# Reviewing a nanobody against a bacterial GNAT family N-acetyltransferase

A tryptophan on one of the target's strands is the landmark of this site, offering its broad ring to two prolines in the nanobody's CDR3 loop. The target is a bacterial GNAT family N-acetyltransferase, and the binder is a 123-residue VHH.

Target sequence: MSAPDKSTWLSVDGDRLVGFAQLRWGAAPRCVPASSPGEIQRLYVVADWHGRGVAHELMNTCIDDLKRRGSDVVWLGVWERNPRAIAFYRKFGFVEVGEHVFPLGRDPQRDIVMMRALTR

Starting binder sequence: QVQLQESGGGLVQAGSSLRLACAATGSIDSPDAMGWYRQAPGKQRGMVAIIYLVGVTDYADSVKGRFTISRDNAKNTVYLQMNSLKPEDTATYYCHAKYGGGLYGRRPPTDYWGQGTQVTVSS

Predicted structure:
Amino acid sequence: MSAPDKSTWLSVDGDRLVGFAQLRWGAAPRCVPASSPGEIQRLYVVADWHGRGVAHELMNTCIDDLKRRGSDVVWLGVWERNPRAIAFYRKFGFVEVGEHVFPLGRDPQRDIVMMRALTR
Amino acid sequence: QVQLQESGGGLVQAGSSLRLACAATGSIDSPDAMGWYRQAPGKQRGMVAIIYLVGVTDYADSVKGRFTISRDNAKNTVYLQMNSLKPEDTATYYCHAKYGGGLYGRRPPTDYWGQGTQVTVSS
């Protein structure tokens, strides 16, 4: 039986959700050279909890899960005009390796592809 | 462009039920969170209920056990089932959708609001 191709992690305060992350195992963009890539598909923190360490906790949990599952690289897309998120990912060792442009009506939006090696 | 259209408001007696609906149009992607907020005259707009893409819900204490939020991802529609209505539930109810994964998302972080639907509960 193969491992699931997605994982969901929740951060809670008591019974209340304060953030979540979603991981996906599948094909990576060509700019991500990897044998067994894993993706952080979503990293969400409830607004009242911004700046309180929730994103850091979720990221560490994601990295641990990716390593446990045998991923050699983690990658993600992040909106180019989201400097706080880009700075956050850089602190975790992610580097920019490419881009992908998404149309948004007549206003094309550019995502930056970032990756980090996962070595023991 | 994302647009939110509320429906289902009205005038009802205390103890009655109403079901609000909010359809999101103009986007292929599902929002990270959808919810309902309400504002009575002279009050600030307050959270009533939120449902996250992962299916987790949260409620204001004043409505727990009486209100239920649900989401139909195929129709990009959120519903608020309001049971055991009280006069203090009287307010304009606004649909809210959050796209962009909050602070760390891959899309532009964007909040959308509906124009509101009136709920009036008489004693």
């Amino acid at each position: 039986m193969s491992a699931p191709d997605k994982s969901t992690w929740l951060s809670v305060d008591g019974d209340r959700l304060v953030g979540f992350a979603q991981l996906r195992w599948g094909a990576a963009p060509r700019c991500v050279p990897a044998s067994s890539p894993g993706e952080i598909q979503r990293l969400y923190v409830v607004a009242d909890w911004h700046g309180r360490g929730v994103a850091h906790e979720l990221m560490n949990t994601c990295i641990d899960d990716l390593k446990r599952r045998g991923s050699d690289v983690v990658w993600l897309g992040v909106w180019e005009r989201n400097p706080r998120a880009i700075a956050f990912y850089r602190k975790f060792g992610f580097v920019e390796v490419g881009e992908h442009v998404f149309p948004l009506g007549r206003d094309p939006q550019r995502d930056i592809v970032m990756m980090r090696a996962l070595t023991r | 462009q994302v647009q939110l259209q509320e429906s289902g408001g009205g005038l009802v007696q205390a103890g009655s039920s109403l079901r609000l609906a909010c359809a999101a149009t103009g986007s292929i992607d599902s929002p990270d969170a959808m919810g309902w907020y309400r504002q009575a005259p002279g009050k600030q707009r307050g959270m009533v209920a939120i449902i996250y893409l992962v299916g987790v819900t949260d409620y204001a204490d004043s409505v727990k056990g009486r209100f239920t939020i649900s989401r139909d991802n195929a129709k990009n529609t959120v519903y608020l089932q309001m049971n055991s209505l009280k006069p203090e539930d009287t307010a304009t109810y606004y649909c809210h959708a959050k796209y962009g994964g909050g602070l760390y998302g891959r899309r532009p972080p964007t909040d959308y609001w509906g124009q509101g639907t009136q709920v009036t509960v008489s004693s």

At the start, CDR1 meets target Arg42 and Tyr44, CDR2 covers a hydrophobic patch around target Leu17 and Phe20, and CDR3 reaches both the helices and that tryptophan, Trp79. Numbering is sequential along each chain and follows no antibody scheme.

All structures and binding changes here are computed predictions, with nothing measured in the lab. Each design is compared with the parent sequence, meaning the best binder so far.

## 1. Gly102Gln/Tyr104Leu/Pro109Val

In CDR3, Gly102 grazes target Tyr44, and Pro109 rests on target Trp79. Binder Tyr104 sits among target Leu43, Val45, Ala55, Ala85 and Phe88, with a backbone hydrogen bond to Tyr89. With these swaps, the binder likely ranks below the parent sequence. It has no reliable modelled pose, so contacts cannot explain the loss, and no single swap can be blamed.

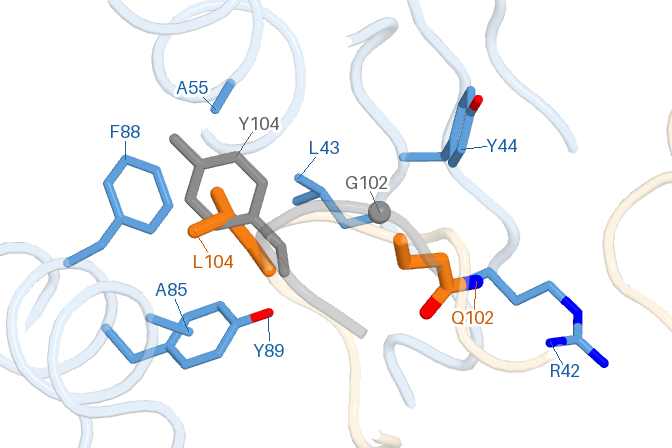
Tyr104Leu and Gly102Gln near target Tyr44, Phe88 and Tyr89, with old side chains gray, new ones orange and target residues blue. Throughout, dashed lines are the polar contacts of just the one model drawn; the discussion ignores those that don't recur across predictions.

## 2. Arg107Gly

Arg107 of CDR3 only brushes target Trp79 and Leu104. Predicted binding moves in neither direction, and the parent sequence stays. Gly107 makes a backbone hydrogen bond to target Asp111, and binder Val54 gains contact with target Leu10. The arginine side chain appears dispensable.

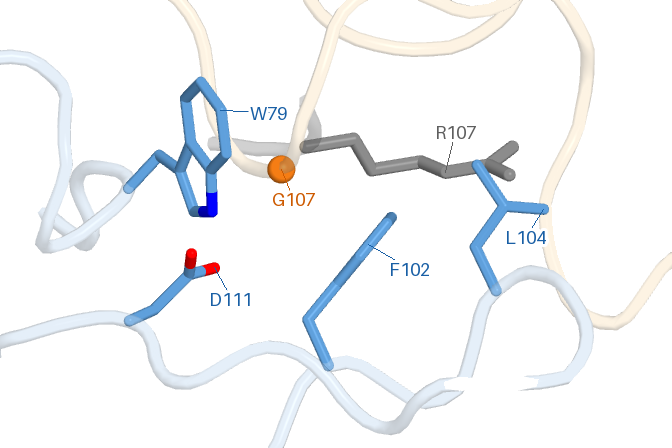
Arg107Gly beside target Trp79, Leu104 and Asp111.

## 3. Leu103Phe/Pro108Leu/Pro109Ala

In CDR3, Leu103 lies against target His50 and Arg84, with a backbone hydrogen bond to Asn82. Both prolines touch target Trp79, and Pro108 also reaches target Leu104 and Gln109. Predicted binding by this variant trails that of the parent sequence, and its placement is uncertain. Losing two rigid prolines may loosen the loop, or phenylalanine may crowd its neighbors.

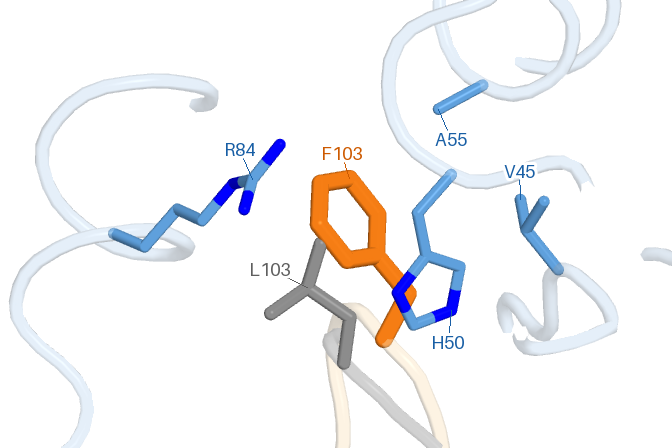
Leu103Phe near target Val45, His50 and Arg84.

## 4. Asp32Glu/Tyr52His/Arg106Pro

Asp32 of CDR1 forms a salt bridge with target Arg42 and touches Tyr44. Tyr52 of CDR2 covers target Leu17, Phe20, Tyr44 and Val46. Arg106 of CDR3 pairs with target Glu39 and touches Gly77, close to the like charge of Arg24.

The variant is predicted to be affinity-lowering, and no dependable pose emerges. All three loops change at contact positions, leaving the cause open.

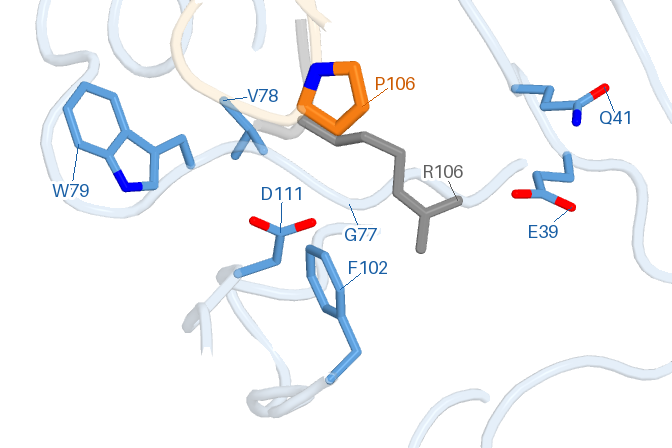
Arg106Pro near target Glu39, Gly77 and Asp111.

## 5. Asp32Leu/Tyr52Ile/Gly101Ile

Binder Asp32 and Tyr52 change again from their places at target Arg42 and the hydrophobic patch, along with CDR3 Gly101, which skims target Leu43 and Tyr44. The computed effect on binding is unfavorable, and the binder cannot be placed with confidence. Leucine cannot keep the salt bridge and isoleucine lacks tyrosine's flat ring, though neither loss is tested alone.

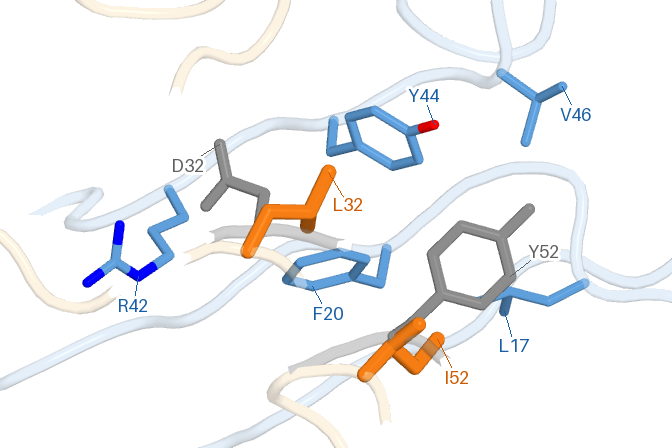
Tyr52Ile and Asp32Leu beside target Phe20, Arg42 and Tyr44.

## 6. Arg106Gly

This swap removes the CDR3 side chain that pairs with target Glu39 beside Gly77. With Arg106Gly, the binder likely ranks below the parent sequence, which is still the starting one. No trustworthy pose results, but the single swap shows that this position matters. The lost salt bridge and glycine's extra flexibility are both plausible causes.

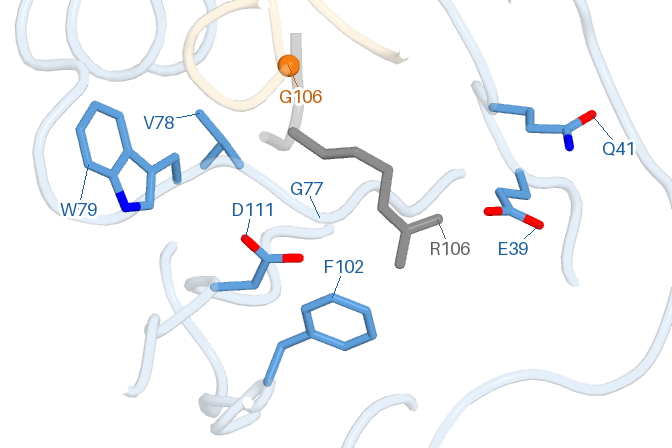
Arg106Gly near target Glu39, Gly77 and Trp79.

## 7. Leu53Ile

Leu53 of CDR2 leans on target Arg42, and isoleucine moves its branch point nearer the backbone. Predicted binding moves upward, and the swap enters the parent sequence. Ile53 keeps target Arg42 and adds Phe20, while binder Gly105 gains a backbone-to-backbone hydrogen bond with target Trp79. The new shape probably fits the hydrophobic patch more closely.

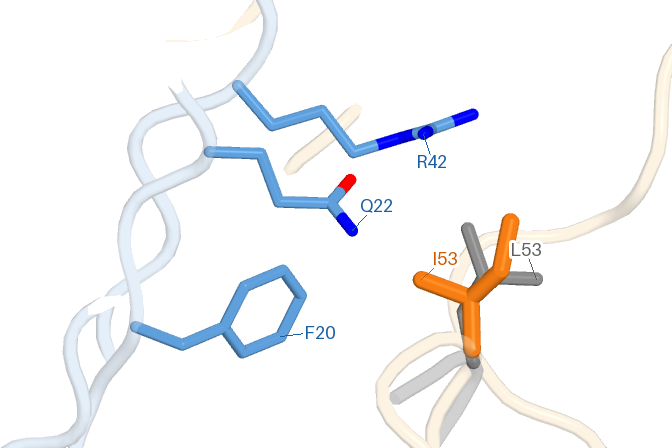
Leu53Ile beside target Phe20, Gln22 and Arg42.

## 8. Ile53Arg/Arg106Leu/Pro108Arg

Binder Ile53 touches target Phe20 and Arg42. Binder Arg106 now pairs with target Glu39 and Asp111 and lies along Gly77 and Val78, while Pro108 meets target Trp79, Leu104 and Gln109. Modelled binding by the variant falls short of the parent sequence.

Arg53 hydrogen-bonds to target Gln22 but brings positive charge near Arg42. Leu106 finds other neighbors, including target Ile40, Leu76 and Tyr89, and Arg108 pairs with target Asp107. Meanwhile binder Tyr52 loses target Phe20, and binder Tyr104 loses target Leu43 and Val45. Repulsion, lost packing and the missing Arg106 salt bridges may outweigh the new contacts.

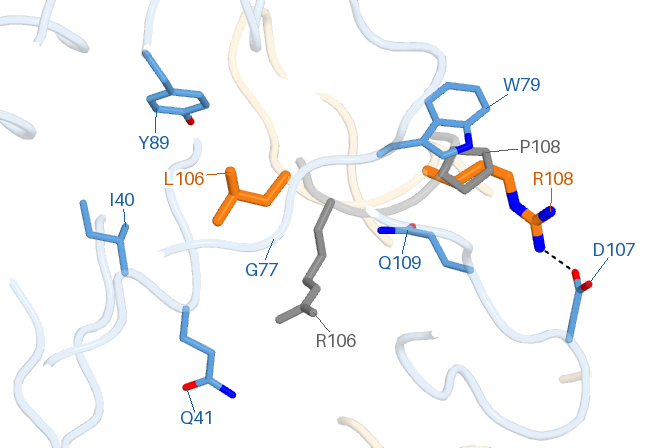
Arg106Leu and Pro108Arg among target Ile40, Trp79, Tyr89 and Asp107.

## 9. Tyr104Val

Binder Tyr104 occupies the pocket lined by target Leu43, Val45, Ala55, Ala85 and Phe88. The valine variant is predicted to be affinity-preserving and is not carried forward. Val104 touches target Leu43 and Tyr89 and retains the backbone hydrogen bond to Tyr89. The ring therefore seems optional, which cautions against blaming design 1 on its loss.

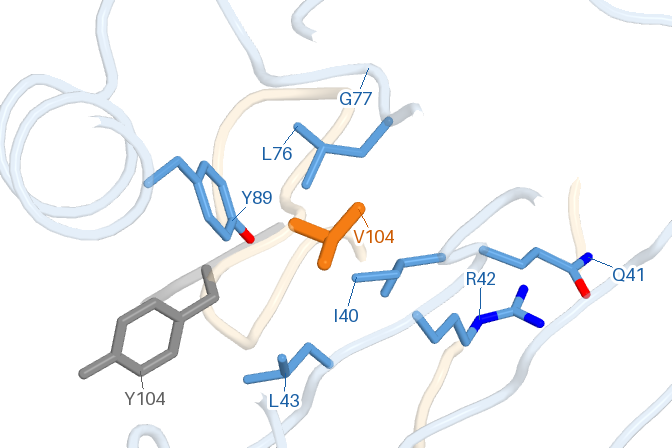
Tyr104Val near target Leu43, Leu76 and Tyr89.

## 10. Leu103His

Binder Leu103 rests against target His50 and Arg84. Histidine has no appreciable effect on computed binding, so the parent sequence stands. His103 keeps target His50 and the backbone hydrogen bond to Asn82 but gives up Arg84, suggesting that this last contact contributes little.

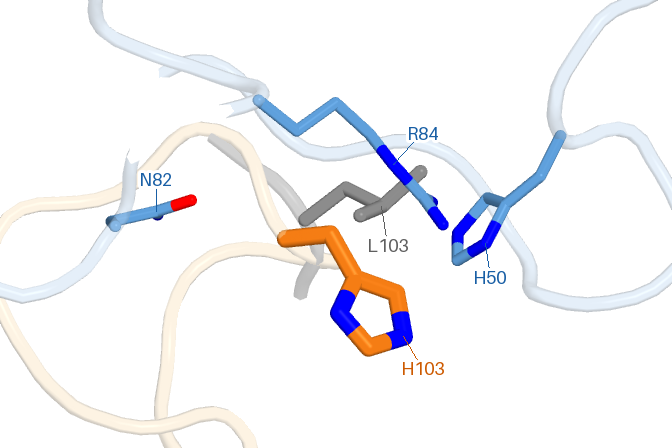
Leu103His beside target His50, Asn82 and Arg84.

## 11. Leu103Gly

The same leucine, next to target His50 and Arg84, now loses its side chain altogether. With Leu103Gly, the binder likely ranks above the parent sequence, and the swap is kept. Only the backbone hydrogen bond to target Asn82 remains, so added contacts do not explain the gain. Glycine may allow a backbone turn that is harder for leucine or histidine.

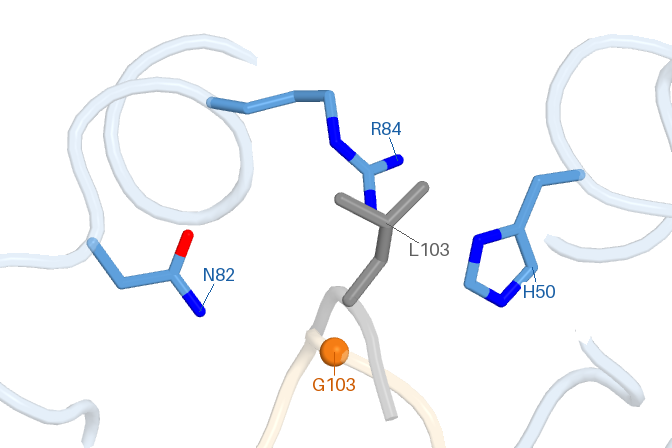
Leu103Gly beside target His50, Asn82 and Arg84.

## 12. Ser30Thr

Ser30 of CDR1 makes only glancing contact with target Arg42. Predicted binding stays level, and serine is retained. Threonine touches Arg42 just as lightly, so its extra methyl group apparently adds little.

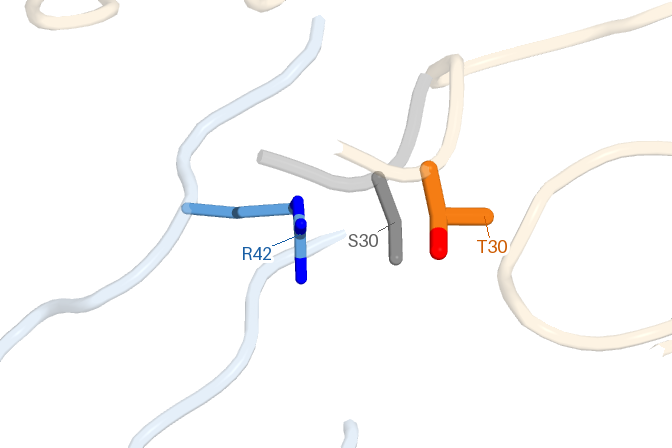
Ser30Thr next to target Arg42.

## 13. Arg107Gly

The swap from design 2 returns in a parent sequence carrying Ile53 and Gly103, where Arg107 skims target Trp79, Phe102 and Leu104. Predicted binding by the variant surpasses that of the parent sequence, and Gly107 is carried forward.

The backbone hydrogen bond to target Asp111 appears again, while binder Arg106 loses contact with target Val78. That bond also forms in design 2, so it cannot be the whole explanation. The benefit seems to depend on the earlier swaps, perhaps because Gly103 changes how the loop settles.

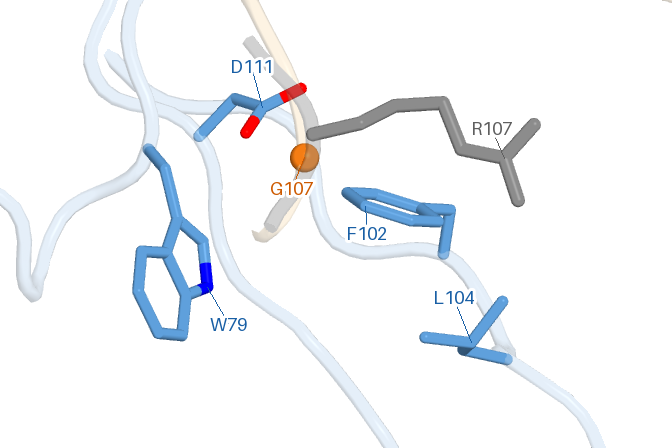
Arg107Gly near target Trp79, Phe102 and Asp111.

## 14. Asp58Lys/Lys98Glu/Gly103Leu

Asp58 of CDR2 forms a salt bridge with target Arg16. In CDR3, Lys98 touches target Tyr44, and Gly103 has its backbone bond to target Asn82. The variant is predicted to be affinity-lowering and is set aside.

Lys58 has no lasting target contact, Glu98 hydrogen-bonds to target Tyr44, and Leu103 regains target His50. Binder Gly105 loses its backbone bond with target Trp79. Undoing design 11 plausibly contributes, although the charge reversals may matter too.

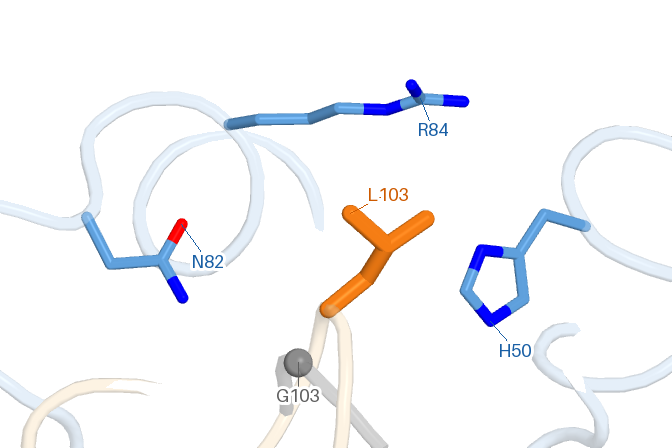
Gly103Leu beside target His50, Asn82 and Arg84.

## 15. Ile28Ser/Ala33Val/Asp58Glu

Ile28 and Ala33 of CDR1 have no consistent contact with the target, while binder Asp58 pairs with target Arg16. The computed effect on binding is favorable, and all three swaps are kept.

Val33 now lies against target Tyr44, which binder Lys98 leaves. Neither Ser28 nor Glu58 holds a target contact, and binder Lys64 no longer sits near the like charge of target Arg16. Hydrophobic packing by valine and reduced repulsion may both help, but no swap is isolated.

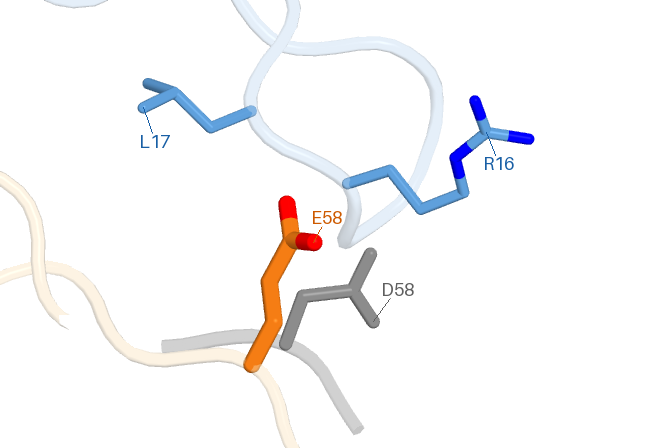
Asp58Glu near target Arg16 and Leu17.

## The resulting binder

Design 15 is the best overall, with a confidently modelled interface and predicted binding far above the start. It carries Ile28Ser/Ala33Val/Leu53Ile/Asp58Glu/Leu103Gly/Arg107Gly.

Final binder sequence: QVQLQESGGGLVQAGSSLRLACAATGSSDSPDVMGWYRQAPGKQRGMVAIIYIVGVTEYADSVKGRFTISRDNAKNTVYLQMNSLKPEDTATYYCHAKYGGGGYGRGPPTDYWGQGTQVTVSS

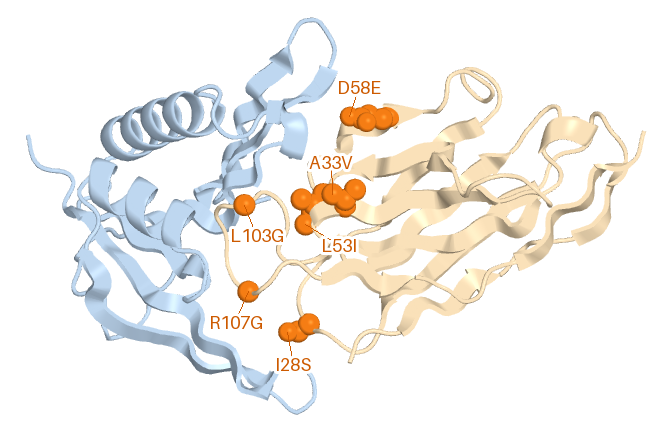
The whole final complex, with the target pale blue, the binder pale orange and side chains that differ from the start as orange spheres.

## What this target wants

The predictions favor a glycine-rich CDR3 that makes backbone hydrogen bonds with target Val45, His50, Trp79, Asn82, Tyr89 and Asp111. Glycine is preferred at binder position 103, and at 107 once Ile53 and Gly103 are present. Arg106, facing target Glu39, is the side chain with the clearest case for keeping, whereas binder position 104 accepts tyrosine or valine.

On the target's strands, the predictions favor hydrophobic cover: Ile53 against target Phe20 and Arg42, and possibly Val33 against target Tyr44. Acidic Asp32 at target Arg42, aromatic Tyr52 on the hydrophobic patch, and Pro108 and Pro109 on target Trp79 are sensible to retain, though they are only tested in combinations. The salt bridge to target Arg16 appears expendable.

The predictions argue against replacing Arg106 or restoring bulk at binder positions 103 and 107, and, more tentatively, against placing positive charge beside target Arg42.